# Nanobody variants against ribosomal protein bS20

A phenylalanine was the only aromatic residue in the binding site, a helical surface otherwise rich in arginines, small nonpolar side chains and polar groups. The site belonged to the small ribosomal subunit protein bS20 from the Bacteroidota/Chlorobiota group, and the binder was a nanobody (VHH). All structures and binding effects described here were predicted by computation, and none was measured in a laboratory.

Target sequence: MPQHVSAEKRVRQTARRRARNRFNKVMMRNALKAVNTAATKDELAENIRQATRILDRLATKGLIHKNFAANRKSKMAHKLAAMAA

Starting nanobody: QVQLVESGGGPVEAGGSLRLSCAASGRTDNIYAIAWFRQAPGKEREFLSVLSKKKGRTSIADSVKGRFTMSRDPAKITVYLQMNGLKPEDTAVYYCAATFFNLEGNFEQPEGYFDWGQGTQVTVSS

Here is the predicted structure of the unmutated complex.
């Protein structure tokens, strides 16, 4: 029964997509948290490099808007520039 | 950036033991966790073990539980994978990898690790 198989396949595909989305959001959330909680300029710079790698990956996959990624990168750059050594 | 260098691989007979080392250098104070993965020919990378630097906790994959143990030296710059009871199916390239943030229980996902070592070959003969 093709119609019943299609419905079951759609349910499984939706569940896998949601799981991937949750993992990607965990990565992004914690990368940005590490930037916000960095104690030194050197730690901040490294955490920004890692957060940038994740933002770029997610934007390329279409999981976040490129403008969101650009805005976050701009905010992080300003934070780094403003932080005392 | 963290540089990771694995060592301690080589040939070993079935039933034997090896201890792999992962030496970290560079910005190591920012590491959240270091994990061991392996990749057998024609297979995808397999998670083996992770040590959270900040919480001191370890986790190990069921497939190697009881045989493999992950540890850290007291200086906190080198981690080890002790492998006992080696079998031919343990033949693989073994990698260490580092992440800089909490993966919230997703530590087995290779996409969460951004700095990887070059790998060390382990070959277990029957």
């Amino acid at each position: 029964m093709p119609q019943h198989v299609s419905a079951e396949k759609r349910v499984r595909q939706t569940a896998r997509r949601r799981a991937r989305n949750r993992f990607n959001k965990v990565m992004m959330r914690n990368a940005l948290k590490a930037v916000n909680t960095a104690a030194t300029k050197d730690e901040l710079a490294e955490n920004i490099r890692q957060a940038t790698r994740i933002l770029d990956r997610l934007a390329t996959k279409g999981l976040i808007h490129k403008n969101f990624a650009a805005n976050r990168k701009s905010k992080m750059a300003h934070k780094l520039a403003a932080m005392a050594a | 950036q963290v540089q990771l260098v694995e060592s301690g691989g080589g040939p070993v007979e079935a039933g034997g033991s090896l201890r792999l080392s992962c030496a970290a250098s560079g910005r190591t104070d920012n590491i959240y966790a270091i994990a061991w993965f392996r990749q057998a020919p024609g297979k995808e990378r397999e998670f083996l073990s992770v040590l959270s630097k900040k919480k001191g906790r370890t986790s190990i994959a069921d497939s190697v539980k009881g045989r493999f143990t992950m540890s850290r030296d007291p200086a906190k710059i080198t981690v080890y994978l002790q492998m006992n009871g080696l079998k031919p199916e343990d033949t693989a390239v073994y990698y260490c990898a580092a992440t800089f943030f909490n993966l919230e229980g997703n530590f087995e996902q290779p996409e969460g690790y951004f700095d990887w070592g070059q790998g060390t070959q382990v070959t277990v003969s029957s």

Residues are numbered sequentially along each chain, without an antibody numbering scheme. The starting nanobody met the target mainly through CDR3, which reached from the target's F23 to its R57, while CDR1 and the N-terminus lay near the target's D42 and E46. Every mutation was in the nanobody, and each variant was compared with its parent sequence, the best design up to that point.

## F100Y

The predicted binding outcome for F100Y, relative to the parent sequence, was a wash. This CDR3 phenylalanine rested against the target's Q50, and tyrosine did the same. The added hydroxyl found no hydrogen-bond partner on the target, so it apparently contributed little. F100 was retained.

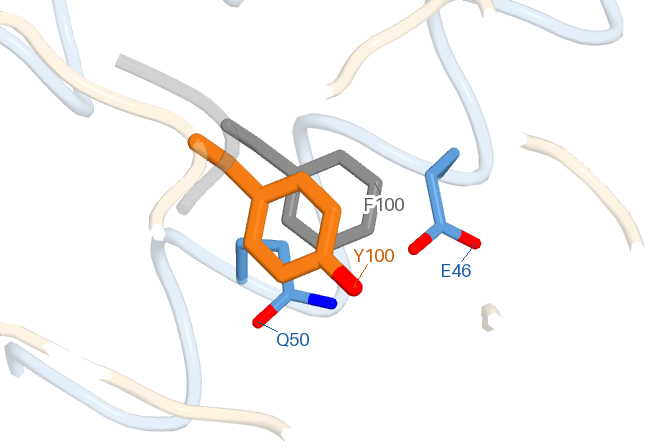
F100Y beside the target's E46 and Q50, with the old side chain in gray, the new one in orange and target residues in blue. The close-ups each come from a single predicted structure, whose polar contacts are dashed; a bond that most other predictions lack is treated as absent in the text.

## N106I

The N106I variant was expected to bind more weakly than the parent sequence. The CDR3 asparagine had lain against the target's F23, but the isoleucine variant could not be placed reliably on the target. Extra hydrophobicity was evidently not enough here, perhaps because a β-branched side chain suited the loop poorly. N106 stayed.

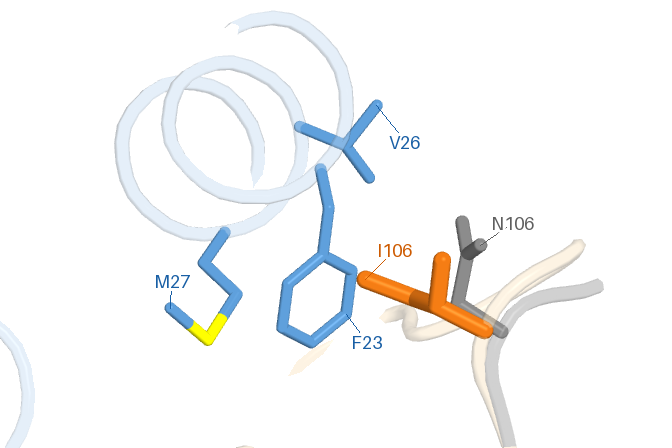
N106I, overlaid on the earlier design's pose, with the target's F23, V26 and M27.

## F100L+G112K

With F100L+G112K, predicted affinity for the target worsened. In the parent's CDR3, F100 contacted the target's Q50, and G112 only grazed its F23 and M27. The variant had no dependable binding geometry. A long, positive lysine might have been hard to fit beside those nonpolar residues, but losing the ring at 100 could also have mattered. Neither mutation was kept.

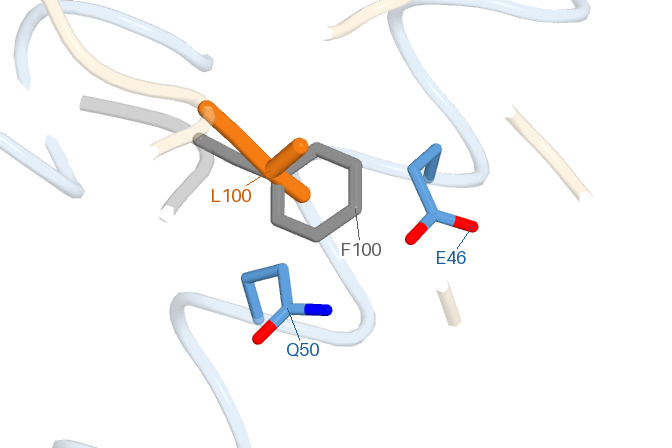
F100L with the target's E46 and Q50.

## N106F+E111D

Modelling N106F+E111D suggested better binding to the target. Where the asparagine had touched only F23, the phenylalanine spread across the target's R22, F23 and V26. Also in CDR3, D111 preserved the backbone hydrogen bond that E111 had made to the target's R57, while adding contact with its F23 and a salt bridge to its K61.

A broad ring plausibly suited the nonpolar patch, and the shorter acid may have sat more snugly, although their contributions could not be separated. The pair became part of the parent sequence.

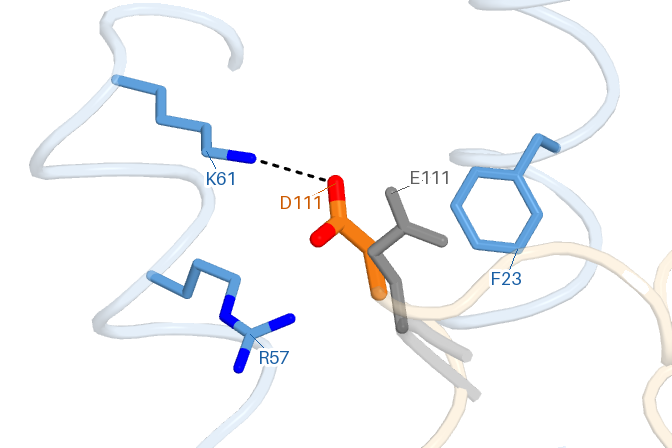
E111D with the target's F23, R57 and K61.

## F114L

Under F114L, computed binding to the target improved. The CDR3 phenylalanine had leaned on the target's R53, I54 and R57. Leucine gave up R57 but kept the other contacts, including a backbone hydrogen bond to R53. Elsewhere, the nanobody's N30 gained a hydrogen bond to the target's N47, and its Q1 lost a backbone hydrogen bond to the target's E46.

The smaller side chain may have let the nanobody settle more comfortably against the helix. L114 was carried forward.

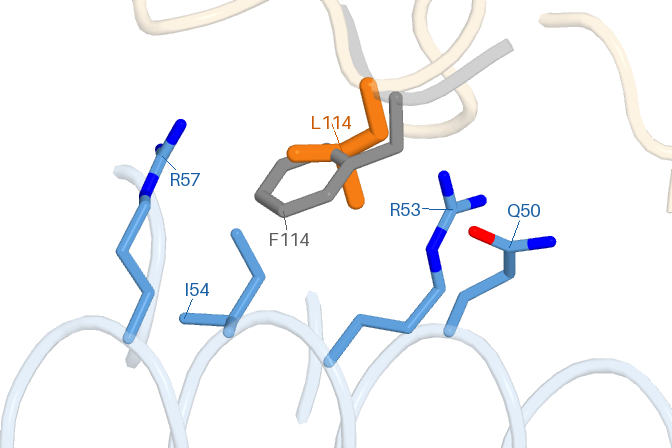
F114L with the target's Q50, R53, I54 and R57.

## L114I

For L114I, the predicted outcome against the parent sequence was a loss. Isoleucine still touched the target's R53 and hydrogen-bonded to it through the backbone, but it contacted Q50 in place of I54. The nanobody's Q1 regained its bond to the target's E46. Branching closer to the backbone probably made this isomer worse at reaching the nonpolar I54, and leucine was retained.

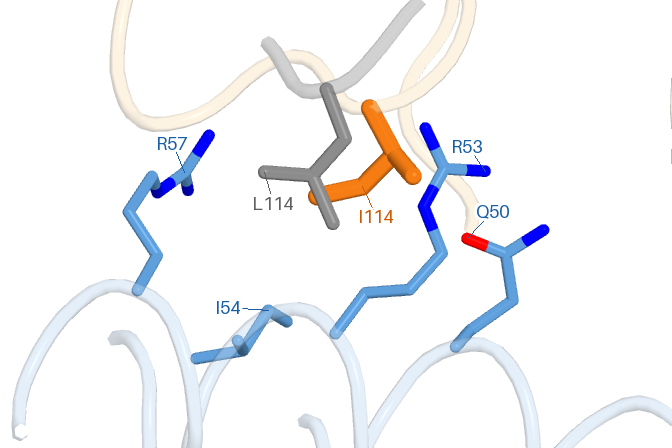
L114I with the target's Q50, R53, I54 and R57.

## L103P+Q109R

The L103P+Q109R variant was predicted to bind more strongly than the parent sequence. Proline, like the leucine before it, only brushed the target's V26 and M27. Arginine kept the glutamine's contact with the target's F23 and extended to its R20, while the nanobody's F101 picked up the target's A51.

Proline may have stiffened CDR3 in a useful shape, and arginine offered a longer side chain to lay along an aromatic ring. Neither was tested alone, and both were adopted.

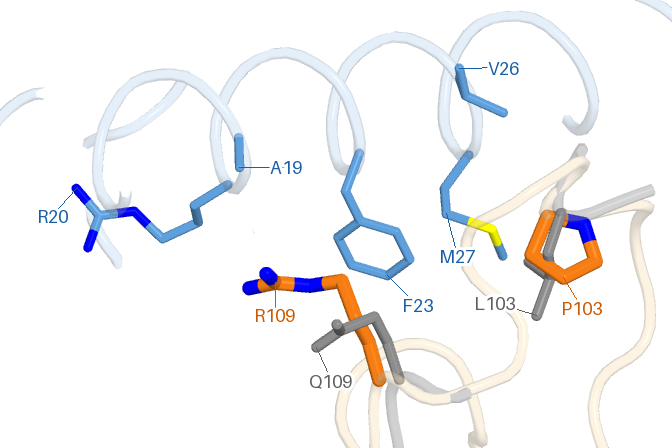
Q109R and L103P with the target's A19, R20, F23, V26 and M27.

## R27P+N30D

With R27P+N30D, modelled affinity fell sharply. In the parent's CDR1, R27 now lay against the target's E46 and R49, forming a salt bridge with E46 despite the like charge of R49 nearby. The nanobody's N30 touched the target's E46 and hydrogen-bonded to its N47.

No trustworthy pose emerged for the variant. Removing a positive charge and adding a negative one near E46 was a likely difficulty, and proline could also have distorted the loop. Both mutations were dropped.

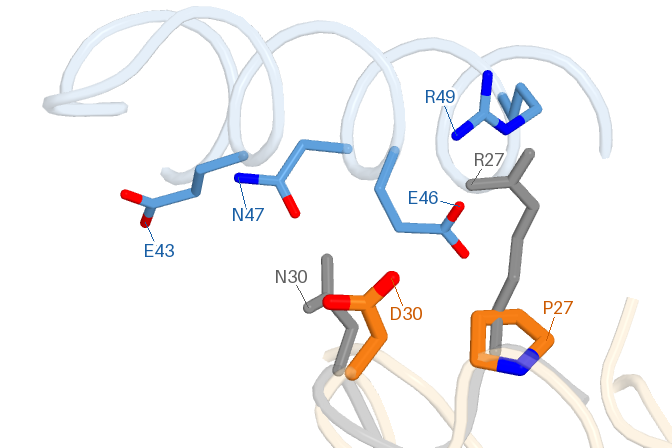
R27P and N30D, overlaid on the earlier design's pose, with the target's E43, E46, N47 and R49.

## R27F+L114Y

The calculations for R27F+L114Y suggested poorer binding. F27 still touched the target's E46 but lost the salt bridge and the contact with R49. Y114 kept leucine's interactions and reached the target's R57, as phenylalanine once had, and the nanobody's Q1 again bonded to E46. The result was consistent with a large ring fitting less well at 114, though the CDR1 mutation may have contributed. The parent sequence was unchanged.

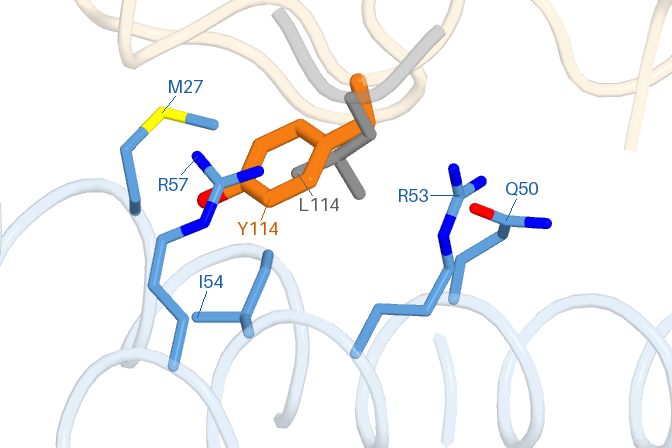
L114Y with the target's M27, Q50, R53, I54 and R57.

## K53L+G112A

Predicted binding under K53L+G112A was improved. The nanobody's position 53, in CDR2, made no lasting contact with the target as either lysine or leucine. At 112, alanine's methyl group turned glycine's glancing approach into real contact with the target's F23.

Filling that small gap was the most visible explanation. However, removing a positive charge from a binder facing a basic protein could have helped indirectly. Both mutations were carried forward.

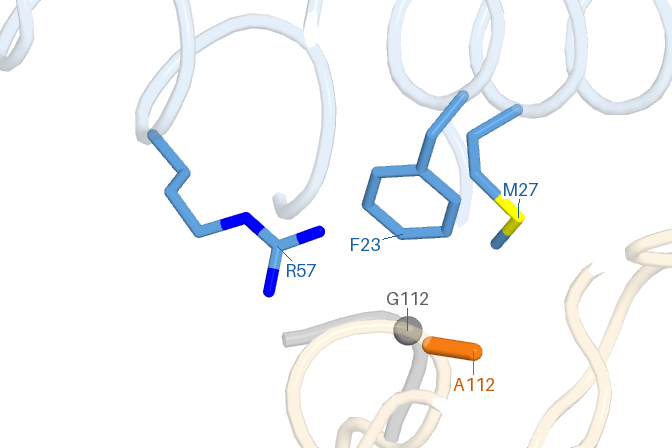
G112A with the target's F23, M27 and R57.

## E104K+F106Y

Relative to the parent sequence, E104K+F106Y came out as a predicted loss. E104 in CDR3 had formed a salt bridge with the target's R29 and a hydrogen bond with its N30. Lysine lost both and put a positive charge beside R29, keeping only the contact with V26. Y106 still covered the target's F23 and V26 but no longer met R22. Charge reversal seemed the likelier cause, though it was not isolated, and neither mutation was kept.

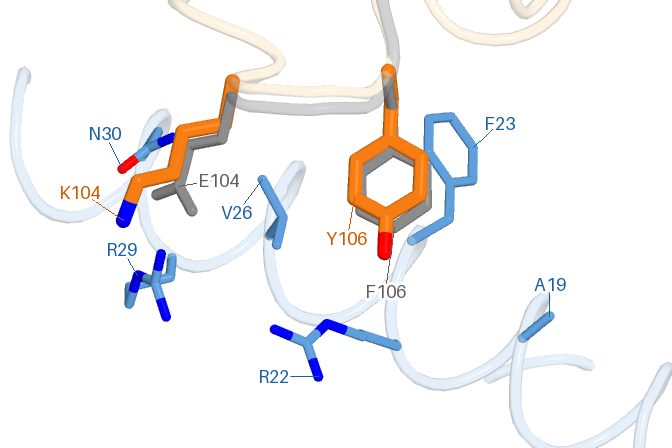
F106Y and E104K with the target's A19, R22, F23, V26, R29 and N30.

## R27M

The R27M variant was expected to bind about as well as the parent sequence. Methionine stayed against the target's E46, without the salt bridge or the contact with R49. Arginine's attraction to E46 may have been largely offset by repulsion from R49, making a flexible neutral side chain an even trade. R27 remained.

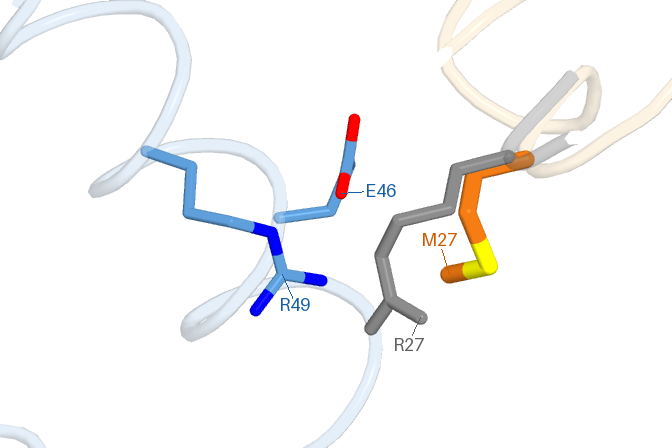
R27M with the target's E46 and R49.

## F101Y+D111E

With F101Y+D111E, computed affinity worsened greatly. F101 in CDR3 had nestled among the target's N30, A31, A34, Q50, A51 and I54. Tyrosine shifted toward M27 and lost A34, Q50 and A51, while the nanobody's F100 moved onto the target's A31 and A34. E111 still touched the target's F23 but lacked the backbone hydrogen bond to its R57. In addition, the nanobody's R27 lost the target's R49, and Q1 regained its bond to E46.

The alanine-lined hollow probably had little room for a hydroxyl, but the longer acid could have shared the blame. Both mutations were discarded.

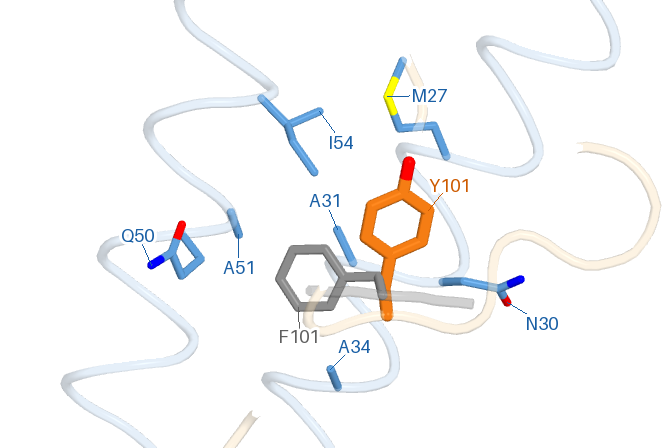
F101Y with the target's M27, N30, A31, A34, Q50, A51 and I54.

## R109Q+L114Y

Modelling R109Q+L114Y pointed to poorer binding. Glutamine now only skimmed the target's F23, against which arginine had rested. Tyrosine again added the target's R57 to the contacts at 114, and the nanobody's F101 gained the target's N47. These additions apparently did not make up for thinner coverage of F23, a bulkier residue at 114, or both. R109 and L114 were retained.

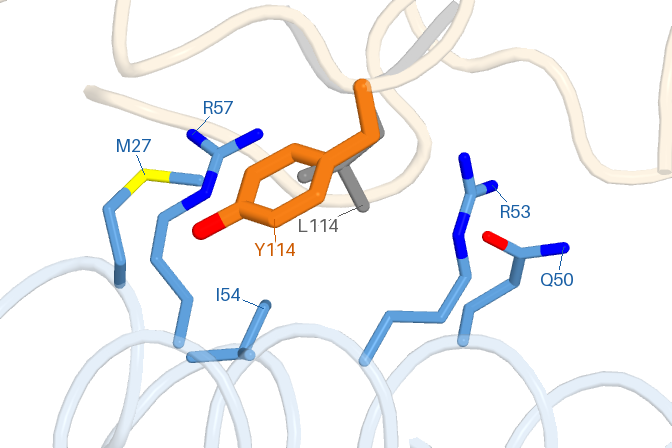
L114Y with the target's M27, Q50, R53, I54 and R57.

## P103S+D111E

Under P103S+D111E, predicted binding was severely impaired. Serine barely reached the target's M27 and no longer grazed V26, while E111 kept the contact with the target's F23 and the backbone bond to its R57. The larger changes lay elsewhere: the nanobody's F101 lost the target's A51, and its E104 lost both V26 and the salt bridge with R29.

This fitted the idea that proline held the neighboring residues in place. Still, D111E had now appeared in two large losses and could not be ruled out. Neither mutation was adopted.

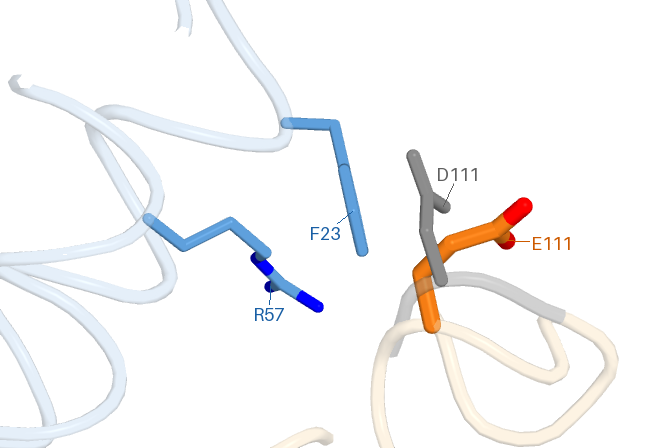
D111E with the target's F23 and R57.

## E104D+R109G

The predicted outcome for E104D+R109G was a large loss relative to the parent sequence. E104 had engaged the target's V26, R29 and N30, and R109 had covered its F23, whereas the variant's position on the target was too uncertain to interpret. Aspartate may have been too short despite keeping the charge, and glycine removed a contacting side chain and probably loosened the loop. Both were dropped.

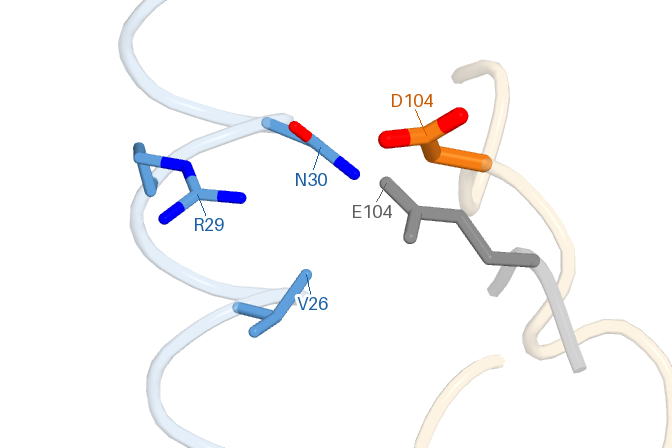
E104D with the target's V26, R29 and N30.

## L114H

The L114H variant was predicted to bind less tightly than the parent sequence. Histidine kept the backbone hydrogen bond to the target's R53 and the contact with its I54, but no longer lay against R53. The nanobody's D111 also lost its backbone bond to the target's R57. A polar ring was probably a poorer match for this spot than leucine, which stayed.

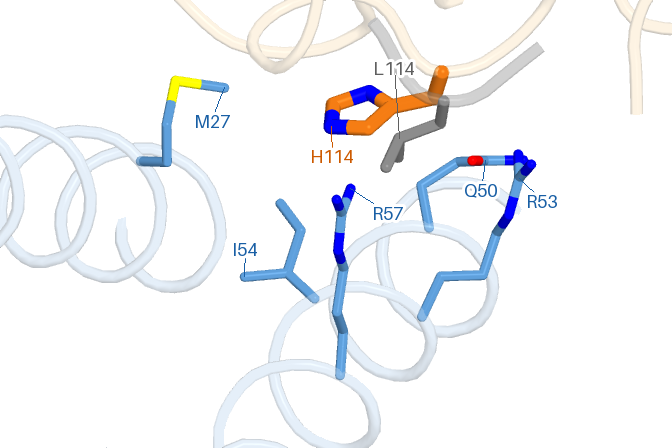
L114H with the target's M27, Q50, R53, I54 and R57.

## The resulting design and the target's preferences

The best design overall carried K53L+L103P+N106F+Q109R+E111D+G112A+F114L. It was predicted to bind far better than the starting nanobody, with a confidently modelled interface.

Final nanobody: QVQLVESGGGPVEAGGSLRLSCAASGRTDNIYAIAWFRQAPGKEREFLSVLSLKKGRTSIADSVKGRFTMSRDPAKITVYLQMNGLKPEDTAVYYCAATFFNPEGFFERPDAYLDWGQGTQVTVSS

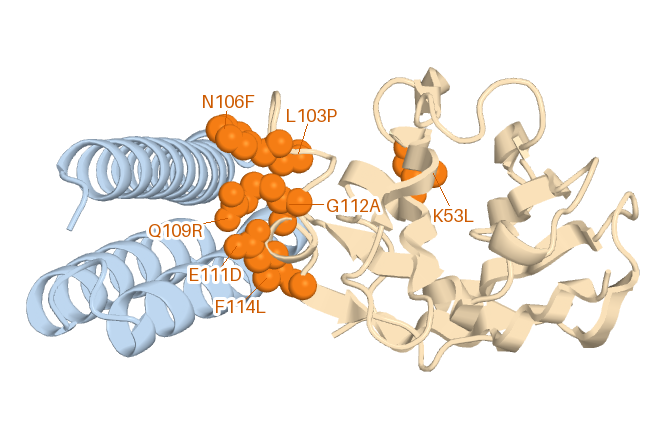
The whole final complex, with the target in pale blue, the nanobody in pale orange and side chains that differ from the start as orange spheres.

The predictions favored a CDR3 that surrounded the target's F23, using an aromatic ring at 106, a long arginine at 109, a short aspartate at 111 and a small alanine at 112. They also favored phenylalanine at 101, in the hollow around the target's A31, A34, A51 and I54, with proline at 103 as a possible brace. Most of these preferences came from paired mutations and were individually uncertain. The clearest was at 114, where leucine against the target's R53 and I54 outperformed phenylalanine, isoleucine and histidine in direct comparisons.

Among polar contacts, the favored design paired E104 with the target's R29 and N30, and D115, which was never varied, with its R53. Backbone hydrogen bonds linked the nanobody's N102, D111 and L114 to the target's N30, R57 and R53, respectively. In CDR1, the nanobody's N30 hydrogen-bonded to the target's N47. There was some freedom at 100, which accepted tyrosine, and at 27, which accepted methionine.

The models argued against β-branching at 106 or 114 and rings at 114. With less certainty, they also disfavored a hydroxyl at 101, lysine at 104 or 112, a shorter side chain at 104 or 109, glutamate at 111, and proline combined with an added acid in CDR1 near the target's E46.